Swapping side chains on a nanobody against a glyoxalase-family protein

An arginine stood out at this site, carried on a loop right after a valine, an alanine and a proline. It belonged to the target, a glyoxalase/bleomycin resistance protein/dioxygenase, which also offered a partly hydrophobic helical patch and several acidic side chains. All the structures here were computed, so every effect on binding is a prediction rather than a measurement.

Target sequence: MNPLHHHDKLQTDIYESLHVIRMPPFHLAFPVHDLEAARRFYSDLLGCPTGRESDQWIDFNLYGHQIVAHVAPRSEKSSTHHVDGEDVPVPHFGLILEWGDWEKLARKLEDAECRFLIKPGIRFKGQAGEQATMFVSDPSGNALEFKAFRSSEDIFAREKP

Starting nanobody (VHH): EVQLVESGGGVVQPGGSLRLSCAASGFTIGSNDMYWYRQAAGIERELIASIYSSGNTFYVDSVKGRFTISRDNSENTMYLQMNSLRAEDTGLYYCTALVLTSPNPYRGDYEQYWGQGTLVTVSS

Backbone model:
Amino acid sequence: MNPLHHHDKLQTDIYESLHVIRMPPFHLAFPVHDLEAARRFYSDLLGCPTGRESDQWIDFNLYGHQIVAHVAPRSEKSSTHHVDGEDVPVPHFGLILEWGDWEKLARKLEDAECRFLIKPGIRFKGQAGEQATMFVSDPSGNALEFKAFRSSEDIFAREKP
Amino acid sequence: EVQLVESGGGVVQPGGSLRLSCAASGFTIGSNDMYWYRQAAGIERELIASIYSSGNTFYVDSVKGRFTISRDNSENTMYLQMNSLRAEDTGLYYCTALVLTSPNPYRGDYEQYWGQGTLVTVSS
């Protein structure tokens, strides 16, 4: 019997198995004014283990993704763009987390008195597309966004709330 | 009050050397990022060298190998040793500091302070 489907139910067979989708790690390099300041923020505060290091860069493991801090002069700052009633830093990077992990991280960053570019908050509460978001600045002015959705289906939804 | 005072500028022939000083008061230079900029007539200030709180340094390509930035924490003074000077090095040289305004290591809050500049003229 092929278990793929029967009437209105799930089915399986020996040829059909659930495939674990393996996502390739994302890679990003970003400028920091000081590698030790970056280590305190990304490793000590955010909990990112380090990888390889040199005098000019450090690899950080951000939830399985490789982000690399490179020493650069402090002359560059993020700009903002007005989007959906907010001034959003561009560029920014970060993760979409499980809702509970987002809440734990938000408390940790608030307790550490980090510089928020946009404070932790809930958008579209009670609606489809309800999301938590926050923007935090690292010591060199890089903008990080951490988001969460109530359902993973909302991550790539085409409808705007 | 934070102040930065440059000195050591002057007139020098091509191929010559000068050492610029930047005396700082109102903050500790060893804990902050410090920079040298220069400005030729009619041109925007350009970064030429940096020394970070970590002690790491950075130089733009046009001065790399000829200029050396350093500091003496006991004198609270930053230096720029300029060797093999060229006519195009002529300009007003400024030191600047990014002084942290918060003890919180995660915030990176700072104010930027500039000196008045010291003139370097490279001519025959």

Numbering runs sequentially along each chain, without an antibody scheme. At the start, the binder's CDR3 placed L98 and Y110 against that arginine, target R74, and laid Y106 on the helical patch. Binder N104 and R107 hydrogen-bonded to the target backbone between A112 and C114, while framework residue L47 rested on target P73. Each step was made on the working design, meaning the best one up to that point.

1. Y52H replaced a CDR2 tyrosine that grazed target H33, V71, A72 and P73. The variant ranked lower than the starting design and could not be placed reliably on the target. Histidine may have been too polar for this mostly nonpolar stretch.

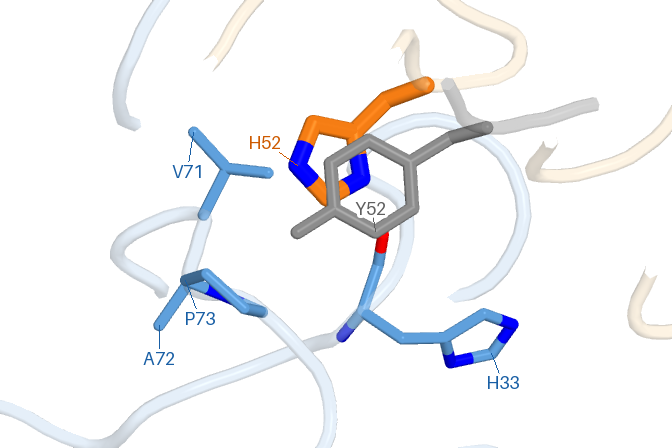
Y52H beside target H33, V71, A72 and P73, with the old side chain gray, the new one orange and target residues blue. The close-ups each come from a single predicted structure, whose polar contacts are dashed; the text goes by what most predictions agree on, which may be fewer bonds.

2. Y106I changed the CDR3 tyrosine lying against target R40, F41, L45 and A112. The swap was predicted to be harmful. No dependable binding mode emerged, which suggested that a short, branched hydrophobe could not cover the patch as a broad ring did.

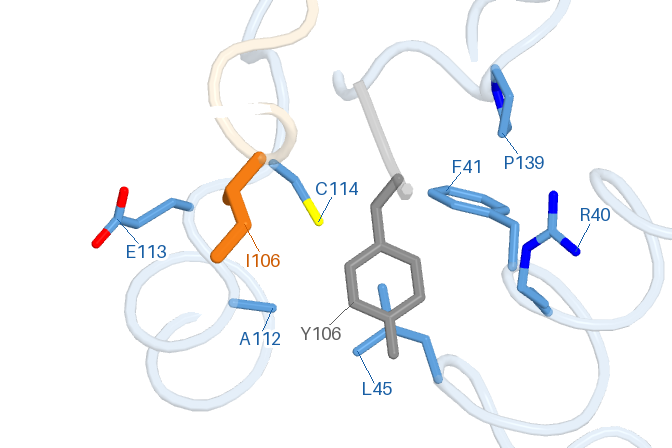
Y106I overlaid on the earlier pose, near target R40, F41, L45 and A112.

3. S53I enlarged a CDR2 serine that lightly touched target D34. It scored below the working design, and its placement was uncertain. A bulky nonpolar group was probably a poor neighbor for the aspartate.

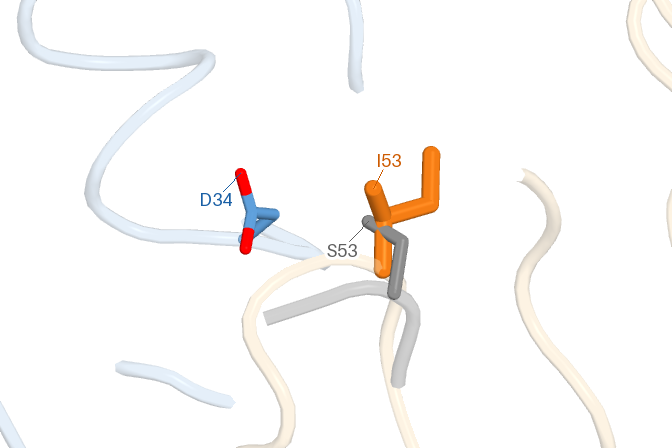
S53I next to target D34.

4. N56Q added a methylene to a CDR2 side chain that just reached target D55. The result was a poorer predicted binder. Without a trustworthy pose, the contacts offered no explanation for the cost of so conservative a swap.

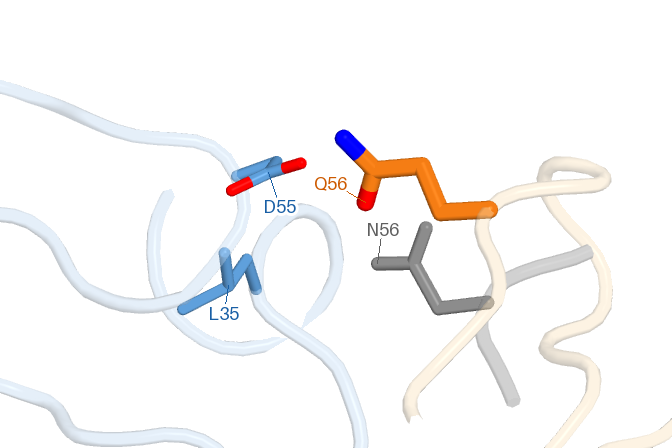
N56Q with target L35 and D55.

5. Y106R put a positive charge where the ring met target R40, F41, L45 and A112. This ranked lower, with no settled position on the target. Arginine likely suited neither the hydrophobic side chains nor the charge of target R40.

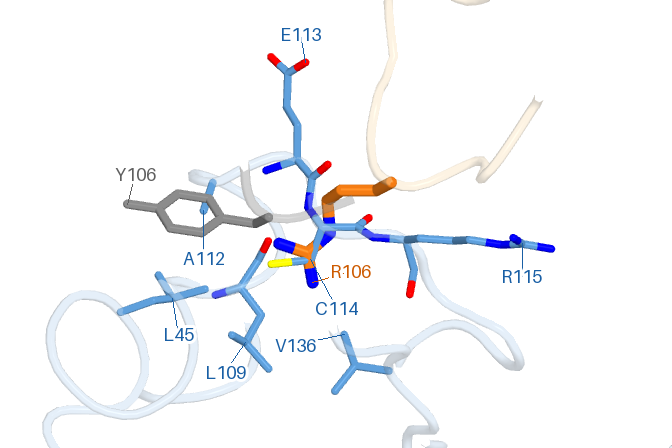
Y106R superposed on the earlier pose, near target L45, A112, E113 and R115.

6. L100N altered a CDR3 leucine that had no consistent contact with the target. The swap was predicted to be harmful, and the modeled complex was unreliable. Interface contacts did not account for this, though the leucine may have helped shape the loop.

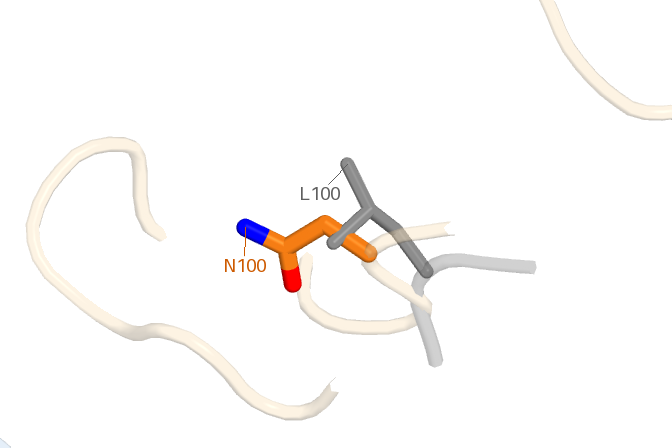
L100N, with no target residue close enough to draw.

7. Y106E brought an acid to the position contacting target R40, F41, L45 and A112. It scored below the working design and gave no convincing pose. Any attraction to target R40 apparently failed to repay losing the ring and setting a charge against nonpolar surface.

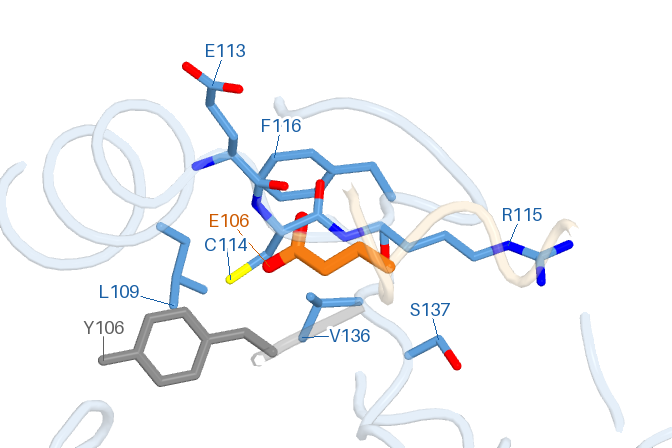
Y106E laid onto the earlier pose, near target E113, C114, R115 and S137.

8. S54T added a methyl group to a CDR2 serine that brushed target D34. The variant was a poorer predicted binder, with an uncertain orientation. Branching close to the backbone might have strained the turn, but that faint contact revealed little.

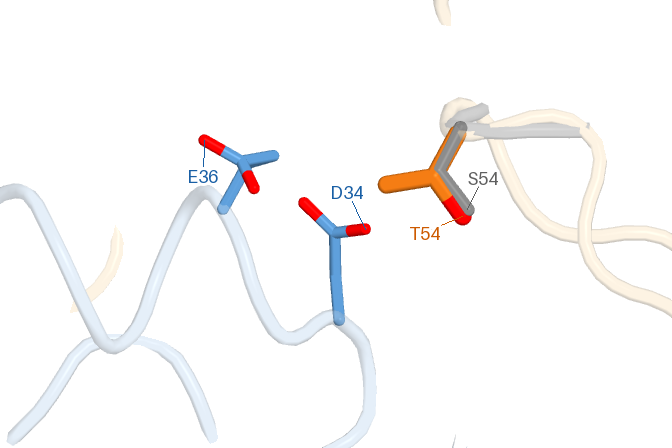
S54T overlaid on the earlier pose, beside target D34 and E36.

9. L98Y exchanged a CDR3 leucine resting on target R74 for an aromatic residue. It ranked higher and became the working design. Y98 still lay against R74, plausibly gaining from the attraction between a ring and a guanidinium group. Elsewhere, binder Y35 picked up contact with target P73 and a hydrogen bond to the R74 backbone, and binder Y52 settled onto target A72, so the whole target loop seemed better seated.

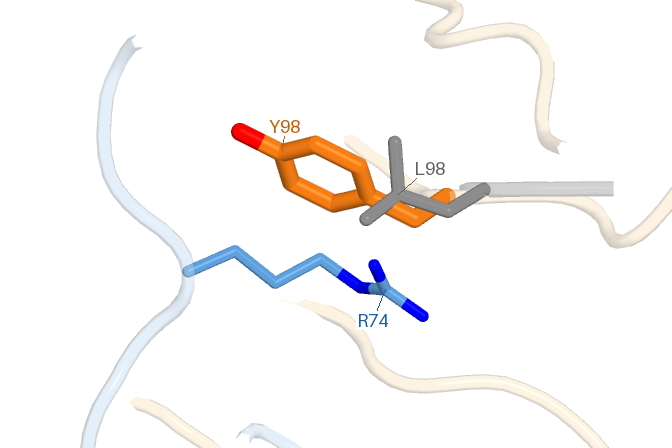
L98Y against target R74.

10. R107Y replaced a CDR3 arginine that hydrogen-bonded to the backbone of target E113 and lay along target R115. The variant scored far below the working design, and no reliable complex was found. Tyrosine probably could not reproduce the backbone bond, which appeared to matter more than separating two positive charges.

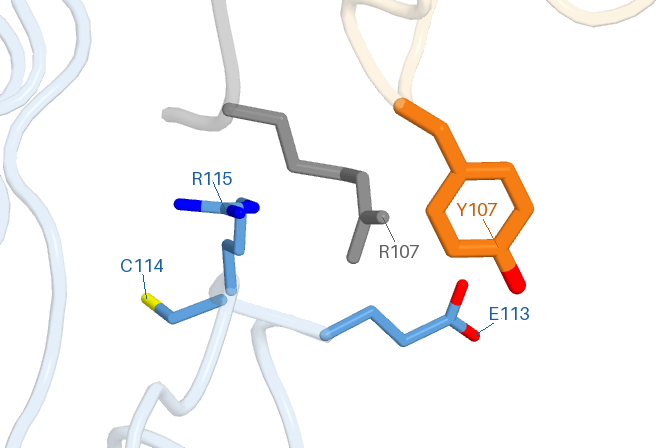
R107Y superposed on the earlier pose, with target E113, C114 and R115.

11. Y52F removed the hydroxyl from the CDR2 ring, which now sat on target A72 and P73. This was predicted to be helpful and was kept. F52 held those contacts and added target V71. Together with the histidine result, that pointed to a preference for nonpolar side chains here.

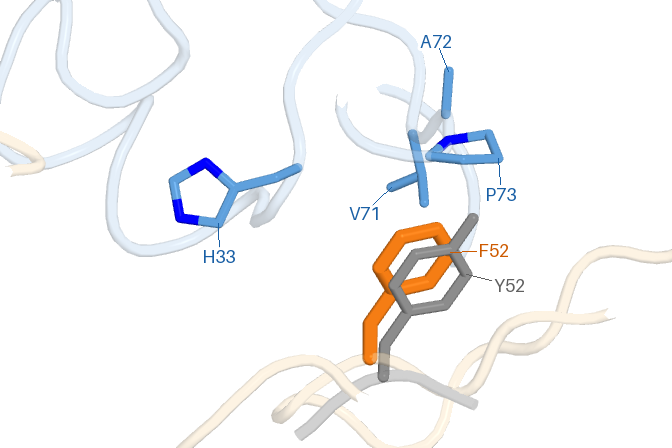
Y52F beside target H33, V71, A72 and P73.

12. Y106Q set a neutral amide in place of the ring covering target R40, F41, L45 and A112. It was a much poorer predicted binder and lacked a well-defined pose. Since glutamine is uncharged, charge alone seemed unlikely to explain the earlier arginine and glutamate results.

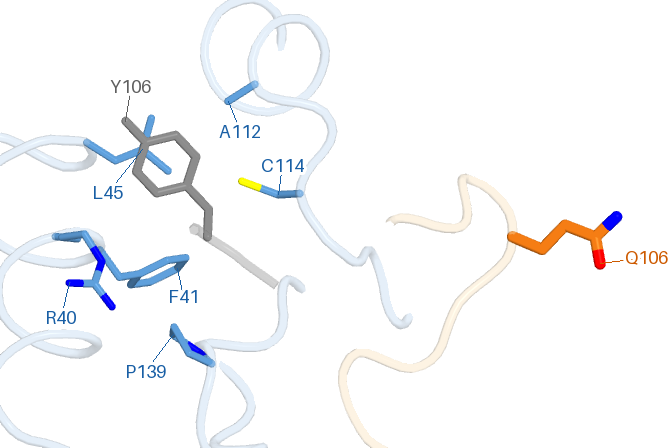
Y106Q laid onto the earlier pose, among target R40, F41, L45 and A112.

13. S54R put a long, positive side chain on the CDR2 position that skimmed target D34. It scored above the working design and was carried forward. Binder R54 leaned on target L35, formed a salt bridge with E36 and hydrogen-bonded to the backbone of the target's own S54. These partners, probably beyond a threonine's reach, seemed to outweigh the nearby positive charge of target R39.

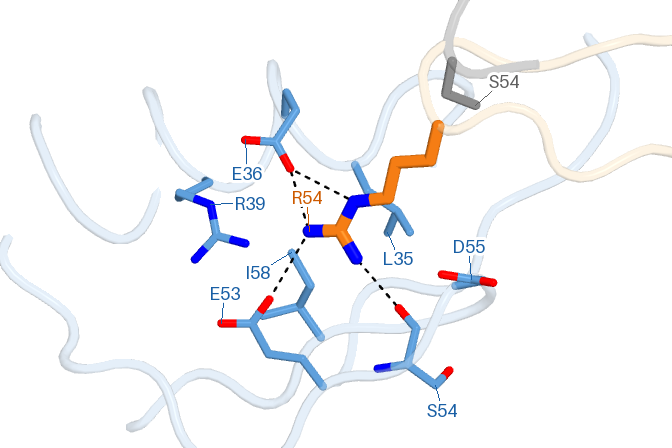
S54R with target L35, E36, R39 and S54.

14. Y110W enlarged the other CDR3 ring that rested on target R74. The variant ranked far lower. W110 still met R74, but binder R54 lost its hydrogen bond to the target S54 backbone. The bigger indole may have shifted the whole nanobody, although the contacts only partly explained so large a drop.

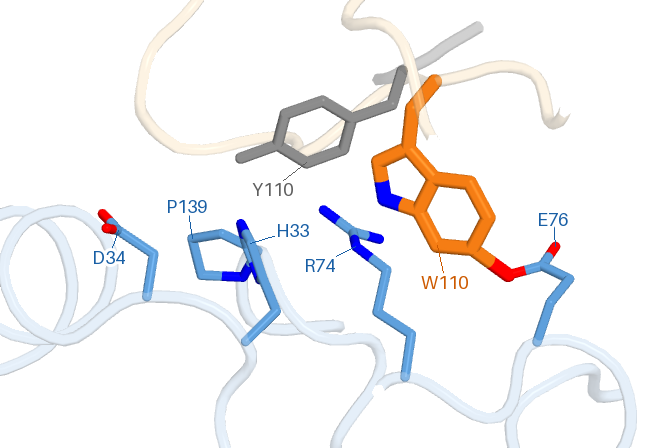
Y110W near target H33, D34, R74 and E76.

15. Y110M traded that same ring on target R74 for a flexible chain. The swap was predicted to be very harmful. M110 only grazed target D34 and A37, binder Y35 stopped packing against target R74, and binder R54 lost its backbone bond. Binder D109 gained a salt bridge with target R115, but binder R107 brought its like charge close to that arginine. Taken with tryptophan, this suggested that position 110 needed a ring of about tyrosine's size.

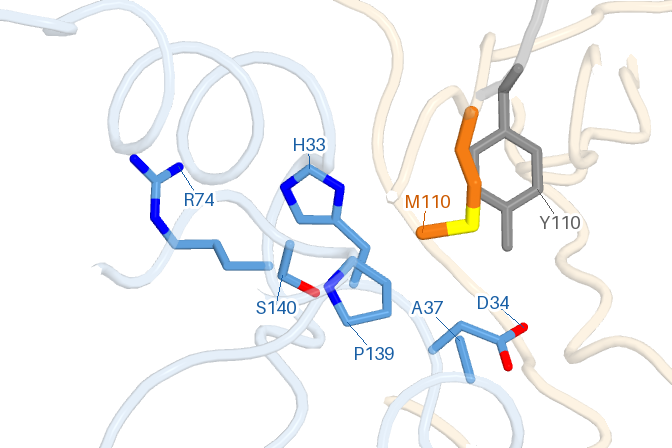
Y110M near target D34, A37 and R74.

16. F52V/N56I changed two CDR2 residues: F52 lay on target V71, A72 and P73, while N56 only brushed target D55, Q56 and V71. The pair gave a better predicted binder and became the working design. V52 kept only light contacts, whereas I56 pressed against target Q56 and V71. Target H33 gained packing and a hydrogen bond from binder D33, plus a main-chain hydrogen bond with binder S53. In exchange, binder L47 left target P73, and binder R54 lost both its packing on target L35 and its salt bridge with E36. A smaller residue at 52 may have let the loops move closer while isoleucine supplied the nonpolar contact, but neither swap was tested alone.

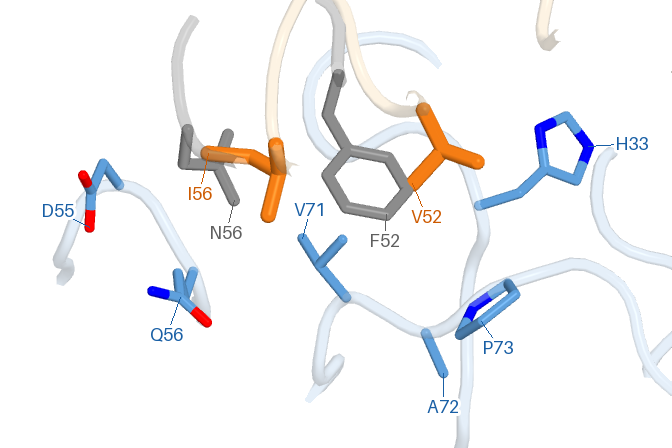
F52V/N56I with target H33, Q56, V71, A72 and P73.

17. Y106T offered a short, hydroxyl-bearing side chain where tyrosine spanned target R40, F41, L45 and A112. It scored far below the working design. T106 reached only target L45, so a hydroxyl seemed to be no substitute for the ring's length and surface.

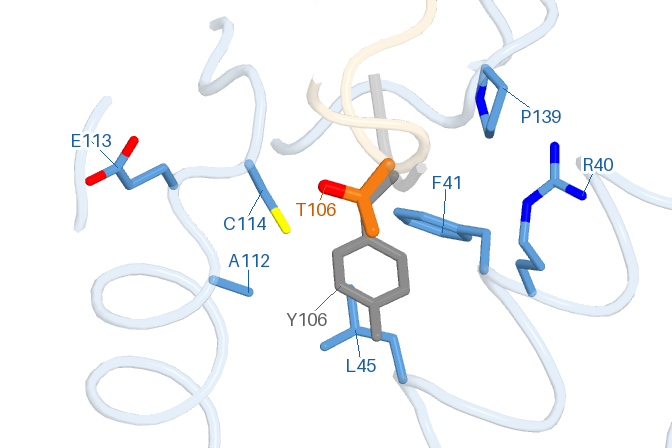
Y106T facing target R40, F41, L45 and A112.

18. Y106M placed a long, nonpolar side chain at the position touching target R40, F41, L45 and A112. This ranked lower. M106 retained R40, F41 and L45 but missed A112, and binder D33 lost its hydrogen bond and packing with target H33. Methionine apparently matched much of the patch's chemistry without the rigid, flat shape of tyrosine.

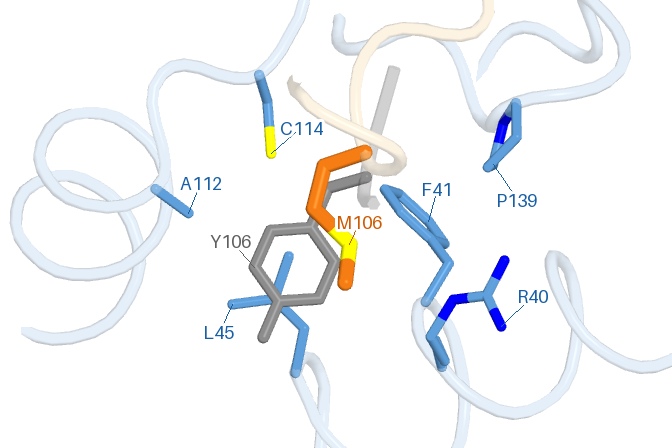
Y106M among target R40, F41, L45 and A112.

The best design overall came from step 16 and carried Y52V/S54R/N56I/L98Y relative to the start. It ranked far higher than the starting nanobody, and its interface was modeled with confidence.

Final nanobody: EVQLVESGGGVVQPGGSLRLSCAASGFTIGSNDMYWYRQAAGIERELIASIVSRGITFYVDSVKGRFTISRDNSENTMYLQMNSLRAEDTGLYYCTAYVLTSPNPYRGDYEQYWGQGTLVTVSS

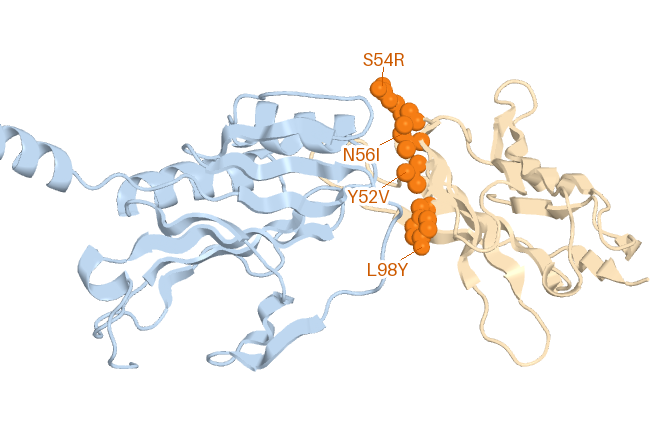
The whole final complex, with the target pale blue, the binder pale orange and side chains that differ from the start as orange spheres.

The predictions favored a binder that surrounded target R74 with tyrosines at 35, 98 and 110, backed by a salt bridge from binder D33. On the helical patch they favored tyrosine at binder 106 over every aliphatic, polar or charged replacement tried, though no other aromatic was tested there. Nearby, binder N104 and R107 supplied hydrogen bonds to the target backbone, and binder D109 paired with target R115.

In CDR2, the preferred arrangement was nonpolar surface facing target V71 to P73, from binder V52 and I56 together with the unchanged F58. Serine suited position 53, close against the target backbone, and arginine was favored at 54, although its salt bridge did not survive into the final model. The swaps to avoid, by these predictions, were removing the ring at 106, replacing the tyrosine at 110 with a larger or nonaromatic residue, putting tyrosine at 107, adding branched side chains at 53 or 54, lengthening the amide at 56, and making 52 or 100 more polar.